Reading an acyl carrier protein's surface: worked problems in binder design

The target is acyl carrier protein, or possibly one domain of it, a small helical protein that carries growing acyl chains during fatty acid synthesis. Target sequence: MSETDVVVSPAEIPDLVCTLVRLVAPQKVDKVTPDLRLIGDLGFHSLALAELGFTIEDLFKLEAMTPEVAMSLERVEDIVRLIGGHVEDGSISLPDTFEVNSICARYGASWPAQG

The site lies mostly on the target's helices. Greasy residues such as Leu47, Ala50, Phe54 and Met71 sit among acidic ones, including Glu51, Glu57, Asp58 and Glu99, with Arg106 adding a positive charge. The binder is a 94-residue miniprotein that meets this surface with its second helix, its first strand and the loop that follows. Starting binder sequence: SEEEIERKVEEAAKKIMKEIKKEVKRKGKKNVDLEKIARRVKFALHMALSEMAQKENDDGVRSINIGSPLYGDRVKLKLEMKDGKVPLVKAEVN

A model of the two together, with the target as the first chain:
């Protein structure tokens, strides 16, 4: 219907996750890549990990994001893999860009980035 | 202990949820999922208390967004962490 309500494709998952991680991360960097460590490279403490988990839960409707799962994630790519697996087996569906940007606006940002 | 942490979480969450409910009513917010918010309050308190028990966190103020802009239940907690305790928790409802 609207040109702004395009559903995120599976190929866009890595970039979307990297963006969400960048916005929540206590350590602000210009670019987050999938190989970065949440704690060691991006400074996530337990509350920041919780906020990231809540954000992922809300955006992807991923009810299995428990504290134990959130605390077990080491790198950004682990989140990408988790989400991709759920999409592949049909247990969740991907958000549209309106939903993504409602989340991003909380941090003063948009997705995809303007350019 | 884990049982003691859970007890403290329940006591603090009860007080904070009363405050959140009052603010939601005062601001006329109708779409706040209070069950979700309560669960996330308990989770955040549990994490903060567990960190203080393990002495992995310094004194200070931490913030966490626990609501969702998708549904207009924007709730933020501010937790003061001092001397192995969380003596102050404030909620902001926007």
């Amino acid at each position: 219907m609207s040109e702004t309500d395009v559903v995120v494709s599976p190929a866009e998952i890595p970039d979307l996750v990297c963006t969400l991680v960048r916005l929540v991360a206590p350590q602000k960097v210009d670019k987050v890549t999938p190989d970065l460590r949440l704690i060691g490279d991006l400074g996530f403490h337990s509350l920041a990990l919780a906020e990231l988990g809540f954000t992922i839960e809300d955006l992807f409707k991923l009810e299995a994001m428990t504290p134990e799962v959130a605390m077990s994630l080491e790198r950004v790519e682990d989140i990408v893999r988790l989400i991709g697996g759920h999409v592949e087996d049909g247990s969740i569906s991907l958000p549209d860009t309106f939903e993504v940007n409602s989340i991003c606006a909380r941090y003063g940002a948009s997705w995809p980035a303007q350019g | 202990s884990e049982e003691e942490i859970e007890r403290k979480v329940e006591e603090a969450a009860k007080k904070i949820m009363k405050e959140i409910k009052k603010e939601v009513k005062r601001k006329g917010k109708k779409n706040v999922d209070l069950e979700k918010i309560a669960r996330r309050v308990k989770f955040a308190l549990h994490m903060a208390l567990s960190e203080m028990a393990q002495k992995e966190n310094d004194d200070g103020v931490r913030s966490i967004n626990i609501g969702s802009p998708l549904y207009g239940d924007r709730v933020k907690l501010k937790l003061e962490m001092k001397d192995g305790k969380v003596p102050l928790v404030k909620a902001e409802v926007n």

Every structure and every outcome here is computed, not measured, and any of them may be mistaken. Each mutant below is built on the best design so far and compared with it.

1. Problem: The mutant carries p.Ile64Arg + p.Asn65Lys + p.Pro69Met. In the binder's first strand, Ile64 rests against target Leu47, Ala50, Glu51 and Phe54, while Asn65 hydrogen-bonds to Glu51 through both backbone and side chain and also touches Arg106. In the loop, Pro69 lies against Ser102, Ile103 and Arg106. What do the three replacements do together? Solution: The modelled interface deteriorates sharply, so the starting design remains the best design so far. The binder shifts on the target. Arg64 forms a salt bridge with Glu51 and reaches Val24, but Lys65 only grazes Glu51, and Met69 moves over to Glu51 and Phe54. One new salt bridge probably does not repay the lost contacts, though the trial cannot say which replacement does the harm.

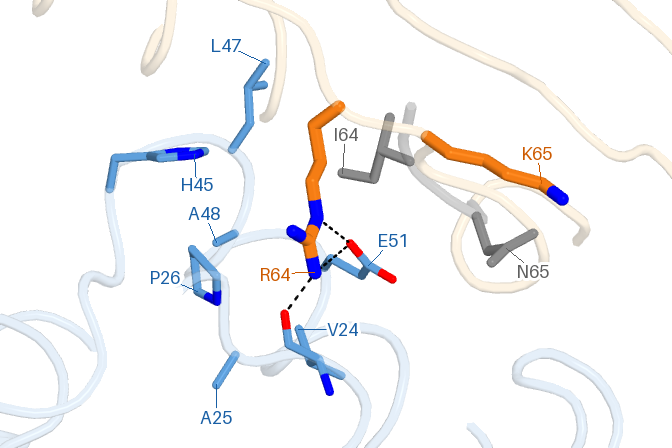
Close-up of p.Ile64Arg and p.Asn65Lys, with the old binder laid onto the new pose, old side chains gray, new ones orange, and target residues Val24, His45, Leu47 and Glu51 among those in blue. Throughout, dashed lines are the polar contacts of just the one model drawn; the discussion ignores those that don't recur across predictions.

2. Problem: The mutant carries p.Ala48Phe. Ala48 is on the binder's second helix and has no steady contact with the target. Does a large aromatic ring help here? Solution: Computed binding hardly moves, and the best design so far is unchanged. Phe48 does reach target Leu47, a reasonable greasy pairing, yet this extra contact brings no clear predicted gain.

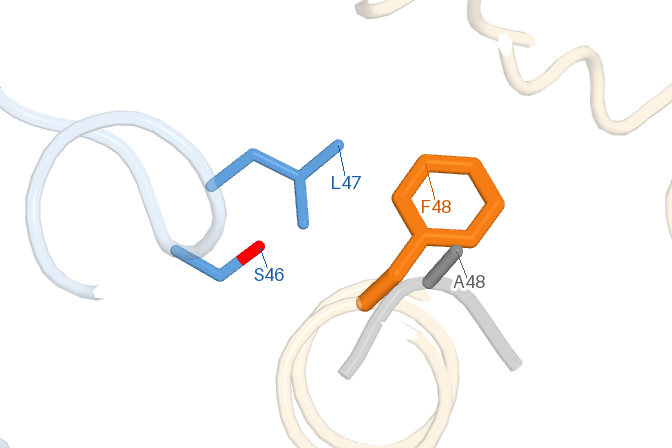
Close-up of p.Ala48Phe with target residues Ser46 and Leu47.

3. Problem: The mutant carries p.Phe43Ile. Phe43, on the second helix, nestles against target Ala50, Phe54 and Pro67. Can a smaller, non-aromatic side chain do the same job? Solution: The prediction is about level, and Phe43 stays in the best design so far. Ile43 keeps Phe54 and Pro67 but lets go of Ala50. Nearby, binder Arg39 gains a salt bridge with Glu57 and Met47 picks up Ala50, while Glu51 of the binder loses its hydrogen bond to the backbone of Ser46. Both side chains are hydrophobic, which may be why the exchange is tolerated.

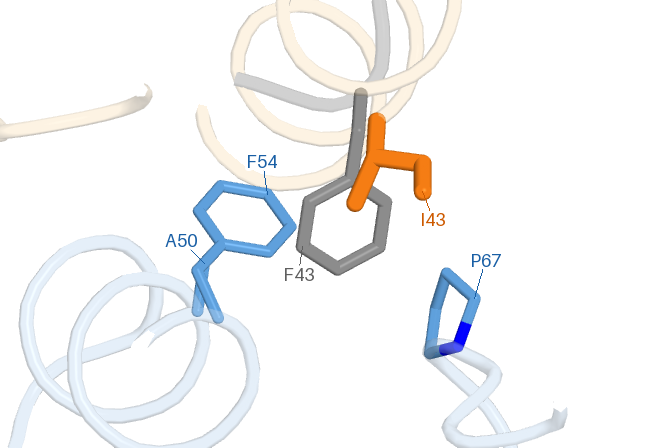
Close-up of p.Phe43Ile with target residues Ala50, Phe54 and Pro67.

4. Problem: The mutant carries p.Ala44Pro + p.Glu51Asp + p.Asn65Asp. Ala44 lightly touches target Leu47 from the second helix. Further along that helix, the binder's Glu51 hydrogen-bonds to Ser46 and to its backbone. Asn65, in the strand, holds target Glu51 and touches Arg106. How does the set fare? Solution: Computed binding goes down by a large margin, and none of the three is kept. The binder takes up a different pose, in which Asp51 and Asp65 have no steady target contact and Pro44 only brushes Glu57, Ala64 and Met65. Proline tends to disrupt helices, so p.Ala44Pro is a plausible contributor, but the trial does not separate it from the others.

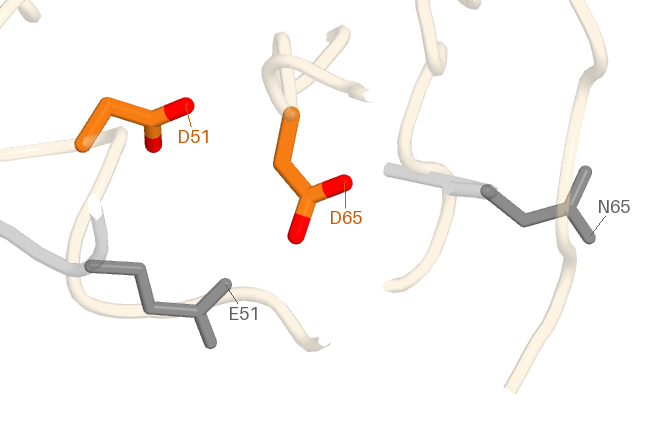
Close-up of p.Asn65Asp and p.Glu51Asp, with the old binder laid onto the new pose and no target residue close enough to be drawn.

5. Problem: The mutant carries p.Asn65Met alone. Asn65 makes two kinds of hydrogen bond to target Glu51, one from its backbone and one from its side chain, and lies against Glu51 and Arg106. What if the side chain is greasy instead? Solution: The modelled interface deteriorates, and Asn65 stays. Met65 keeps the backbone hydrogen bond and still touches both target residues, but the side-chain hydrogen bond is gone. A nonpolar side chain is probably a poor match for two charged neighbors.

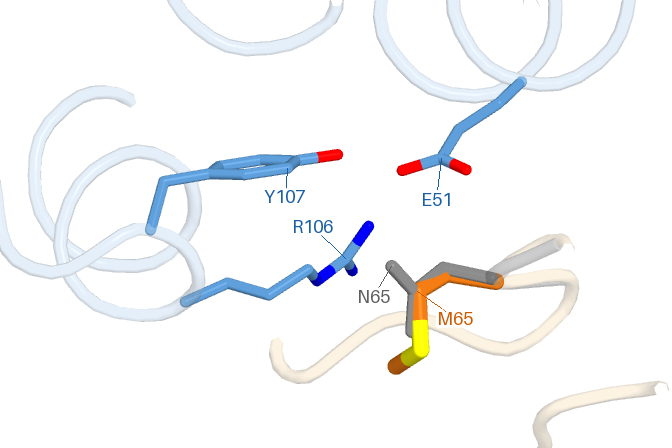
Close-up of p.Asn65Met with target residues Glu51, Arg106 and Tyr107.

6. Problem: The mutant carries p.Lys36Arg. Lys36 sits on the second helix, where it just brushes target Asp58. Does the other common positive side chain do better? Solution: There is no real change in computed binding, and the best design so far keeps its lysine. Arg36 has no steady target contact. The charge is the same and the original contact is slight, so a flat result is unsurprising.

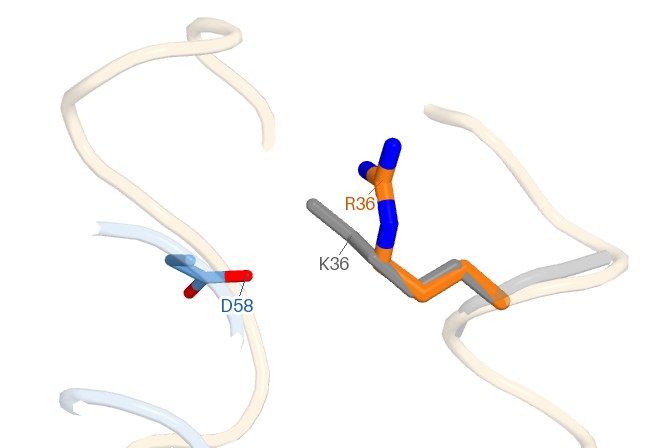
Close-up of p.Lys36Arg with target residue Asp58.

7. Problem: The mutant carries p.Arg62Pro. Arg62, in the first strand, lies along target His45 and Leu47. Can proline stand in for it? Solution: Predicted binding falls steeply, and the replacement is dropped. The model no longer places the binder with any certainty, so there are no new contacts to interpret. Proline removes the long charged side chain and fits poorly within most strands, and either effect could contribute.

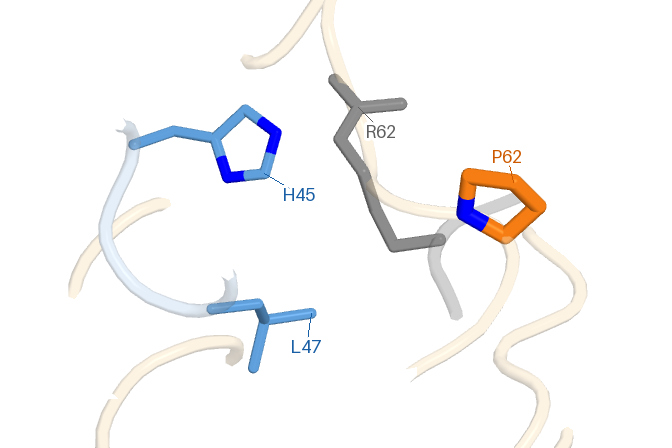
Close-up of p.Arg62Pro with target residues His45 and Leu47.

8. Problem: The mutant carries p.Arg39Trp + p.Ser68Ala + p.Pro69Ala. Arg39, on the second helix, has no steady target contact. In the loop, Ser68 rests against Asp58, and Pro69 against Ser102, Ile103 and Arg106. What follows from changing all three? Solution: The modelled interface gets worse, and the best design so far stands. Trp39 finds no steady partner either. Ala68 grazes Asp58 and Arg106, and Ala69 grazes Arg106 alone. The binder's Gly67 also loses its backbone hydrogen bond to Arg106, although Tyr71 gains Phe98. The smaller loop side chains probably reach less of the target, but the three effects cannot be told apart.

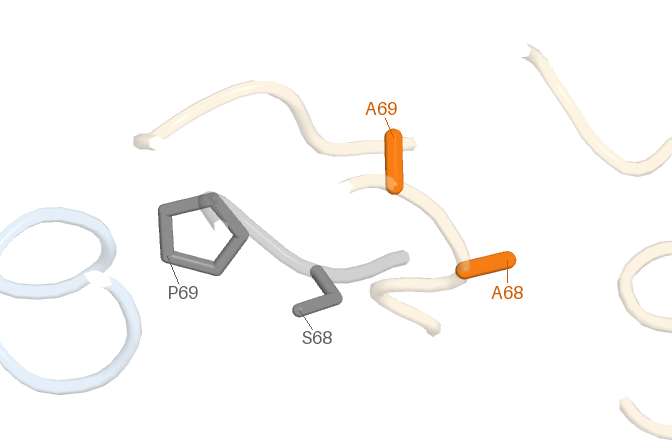
Close-up of p.Pro69Ala and p.Ser68Ala, with the old binder laid onto the new pose and no target residue close enough to be drawn.

9. Problem: The mutant carries p.Arg40Trp + p.Ala44Asn + p.Leu70Ile. Arg40, on the second helix, forms salt bridges with target Glu57 and Asp58 and covers Phe54. Ala44 grazes Leu47, and Leu70, in the loop, touches Asp58, Glu99 and Ile103. Does the trio hold the site? Solution: Computed binding drops heavily, and all three are set aside. No trustworthy placement emerges, so the new contacts cannot be read. Losing a positive charge beside two acids is a likely part of the problem, though the replacements arrive together.

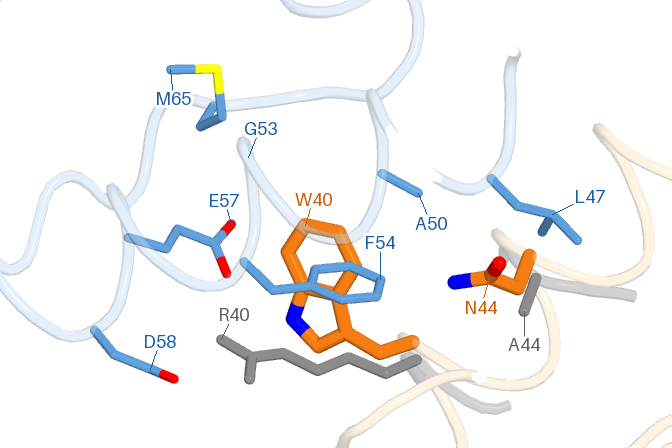
Close-up of p.Arg40Trp and p.Ala44Asn, with the mutant laid onto the earlier design's pose and target residues including Leu47, Phe54, Glu57 and Asp58.

10. Problem: The mutant carries p.Pro87Val. Pro87 is in the binder's third strand and has no steady contact with the target. Can a residue away from the interface matter? Solution: Here the modelled interface improves, and p.Pro87Val is carried forward in the new best design so far. Val87 does not touch the target either. Elsewhere, the binder's Met47 gains Leu49 but gives up Ser46, Met81 gains Leu47, and Ile64 loses Phe54. These mixed contacts do not explain the gain; valine generally suits a strand better than proline, so a steadier binder fold is one possibility.

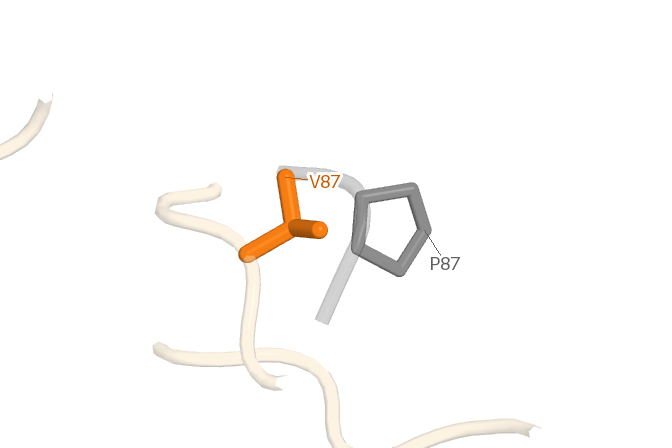
Close-up of p.Pro87Val, with no target residue close enough to be drawn.

11. Problem: The mutant carries p.Ala44Val + p.Arg62Met + p.Ile66Phe. Ala44 lightly touches target Leu47 and Ala50, Arg62 lies along His45 and Leu47, and Ile66, in the loop, covers Phe54. Do three greasier or bulkier side chains serve better? Solution: The prediction is far worse, and the design with Val87 remains the best so far. Val44 now meets Phe54, Phe66 still does, and Met62 keeps Leu47 but not His45. Two side-chain hydrogen bonds disappear, from the binder's Glu51 to the backbone of Ser46 and from Asn65 to target Glu51. Those losses may contribute, but the contacts do not fully account for so large a fall.

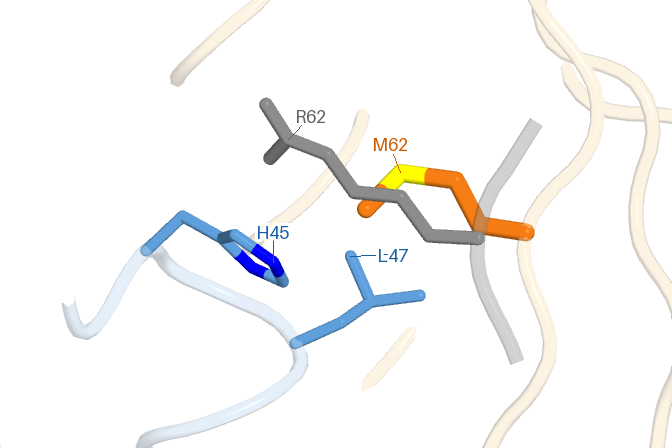
Close-up of p.Arg62Met with target residues His45 and Leu47.

12. Problem: The mutant carries p.Asn65Asp by itself. Asn65 still bonds to target Glu51 through backbone and side chain, and rests against Arg106. What does a negative charge do here? Solution: Computed binding stays about where it is, and Asn65 is retained. Asp65 keeps the backbone hydrogen bond and touches both target residues, but its charge now sits close to the like charge of Glu51. Aspartate is similar in size to asparagine and also polar, which may be why it is tolerated.

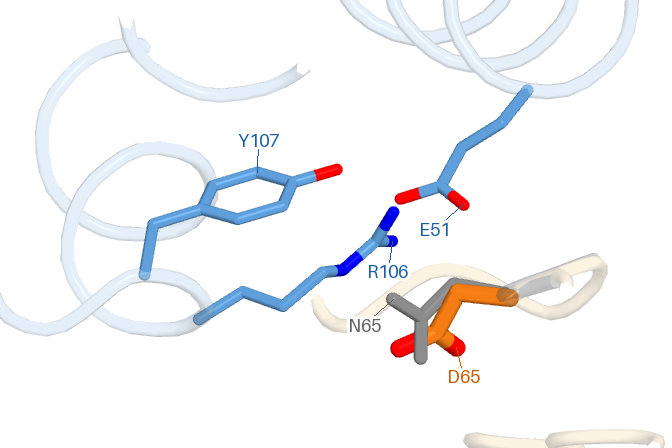
Close-up of p.Asn65Asp with target residues Glu51, Arg106 and Tyr107.

13. Problem: The mutant carries p.Met47Tyr + p.Glu51Asp + p.Tyr71Lys. Met47, on the second helix, covers target Leu49, Ala50, Pro67, Ala70 and Met71. The binder's Glu51 hydrogen-bonds to Ser46 and its backbone, and Tyr71, in the loop, skims Lys61. How does the combination do? Solution: Predicted binding goes down, and the best design so far is not replaced. Tyr47 gains a hydrogen bond to the backbone of Pro67 but loses Leu49, Ala50 and Ala70. Asp51 keeps Ser46 but not the bond to its backbone, perhaps because aspartate is shorter. Lys71 has no steady contact. The blame cannot be divided among them.

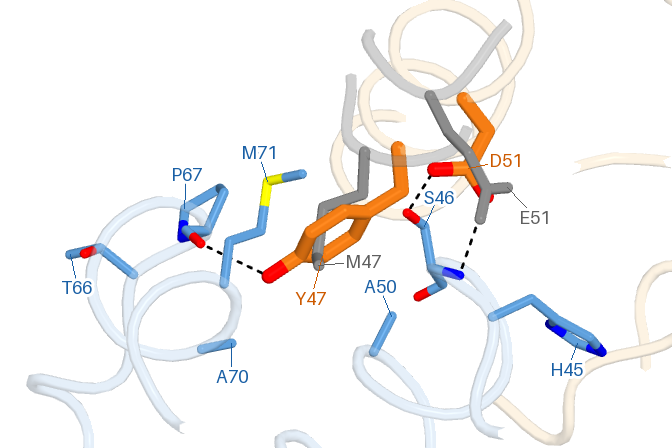
Close-up of p.Met47Tyr and p.Glu51Asp with target residues including Ser46, Ala50, Pro67, Ala70 and Met71.

14. Problem: The mutant carries p.Phe43Tyr. Phe43 fills a patch formed by target Ala50, Phe54, Met65, Thr66 and Pro67. Does adding a hydroxyl group to the ring pay off? Solution: The two designs come out about equal, and phenylalanine stays. Tyr43 keeps every one of those contacts and adds a hydrogen bond to the backbone of Met65. The preserved aromatic ring probably explains the tolerance, while the extra bond brings no clear predicted benefit.

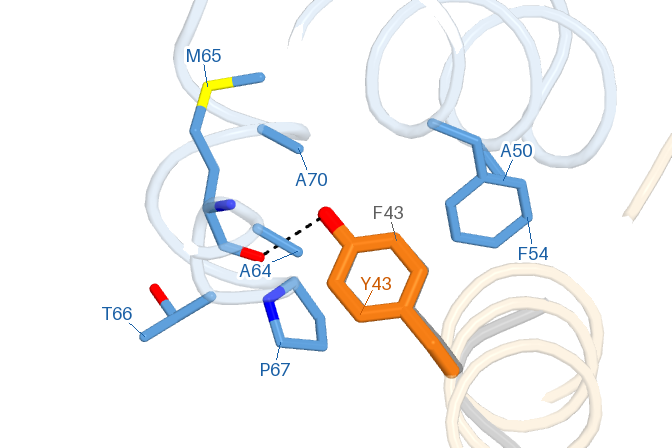
Close-up of p.Phe43Tyr with target residues including Ala50, Phe54, Met65, Thr66 and Pro67.

15. Problem: The mutant carries p.His46Tyr + p.Ile64Val + p.Ile66Val. His46, on the second helix, leans on target Pro67. Ile64 covers Leu47, Ala50 and Glu51, and Ile66 covers Phe54. What happens when all three change? Solution: Computed binding goes up, and the whole set is carried forward beside p.Pro87Val. Tyr46 still leans on Pro67, Val64 keeps Leu47 and Glu51 but drops Ala50, and Val66 now only skims Phe54. The contacts shrink slightly, so they do not explain the improvement, and no single replacement can claim it.

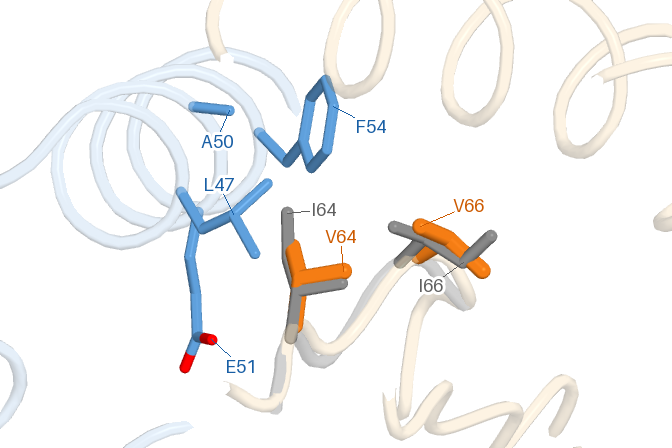
Close-up of p.Ile64Val and p.Ile66Val with target residues Leu47, Ala50, Glu51 and Phe54.

16. Problem: The mutant carries p.Ser50Ile. Ser50, on the second helix, lightly touches target Met71. Is a greasy side chain a better partner? Solution: The prediction is essentially unchanged, and Ser50 stays. Ile50 settles firmly against Met71, a sensible hydrophobic match, and the binder's Glu2 no longer sits near the like charge of Glu68. Neither change yields a clear computed advantage.

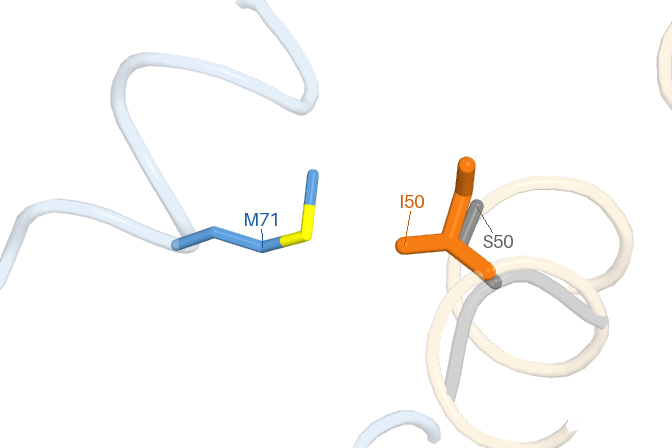
Close-up of p.Ser50Ile with target residue Met71.

The overall best design therefore carries p.His46Tyr + p.Ile64Val + p.Ile66Val + p.Pro87Val, and its modelled interface is far better than that of the starting design. Final binder sequence: SEEEIERKVEEAAKKIMKEIKKEVKRKGKKNVDLEKIARRVKFALYMALSEMAQKENDDGVRSVNVGSPLYGDRVKLKLEMKDGKVVLVKAEVN

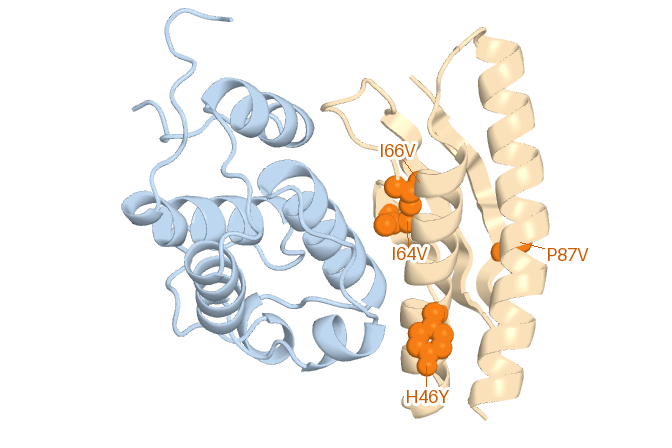
The whole final complex, with the target in pale blue, the binder in pale orange, and the side chains that differ from the start as orange spheres.

What does this target want from a binder? The predictions favor a greasy center with polar and charged contacts around it. Position 43 needs a hydrophobic side chain against Phe54 and Pro67, and phenylalanine, tyrosine and isoleucine all serve about equally. Methionine at 47 covers the patch around Pro67 and Met71; tyrosine there appears only in a losing combination. Position 64 suits a compact aliphatic side chain: valine is part of a winning set, arginine of a losing one.

Around that center, position 65 favors a small polar residue beside Glu51 and Arg106. Asparagine and aspartate come out level, while methionine alone is worse. Arg40 matches the acids Glu57 and Asp58, and Glu51 of the binder matches Ser46, but their replacements are tested only in mixtures, so the case for keeping them is suggestive. Arg62 looks worth keeping, since proline alone is very damaging there. The loop from Gly67 to Leu70 adds contacts with Asp58 and Arg106, and trimming it coincides with a weaker prediction.

The predictions advise against proline in the binding strand and, less certainly, against changing Ala44, which is altered only in mutants that fail badly as a group. New contacts at positions 48 and 50 add little. Position 87 shows that a residue touching nothing on the target can still matter, so the binder's own fold deserves as much care as its contact surface.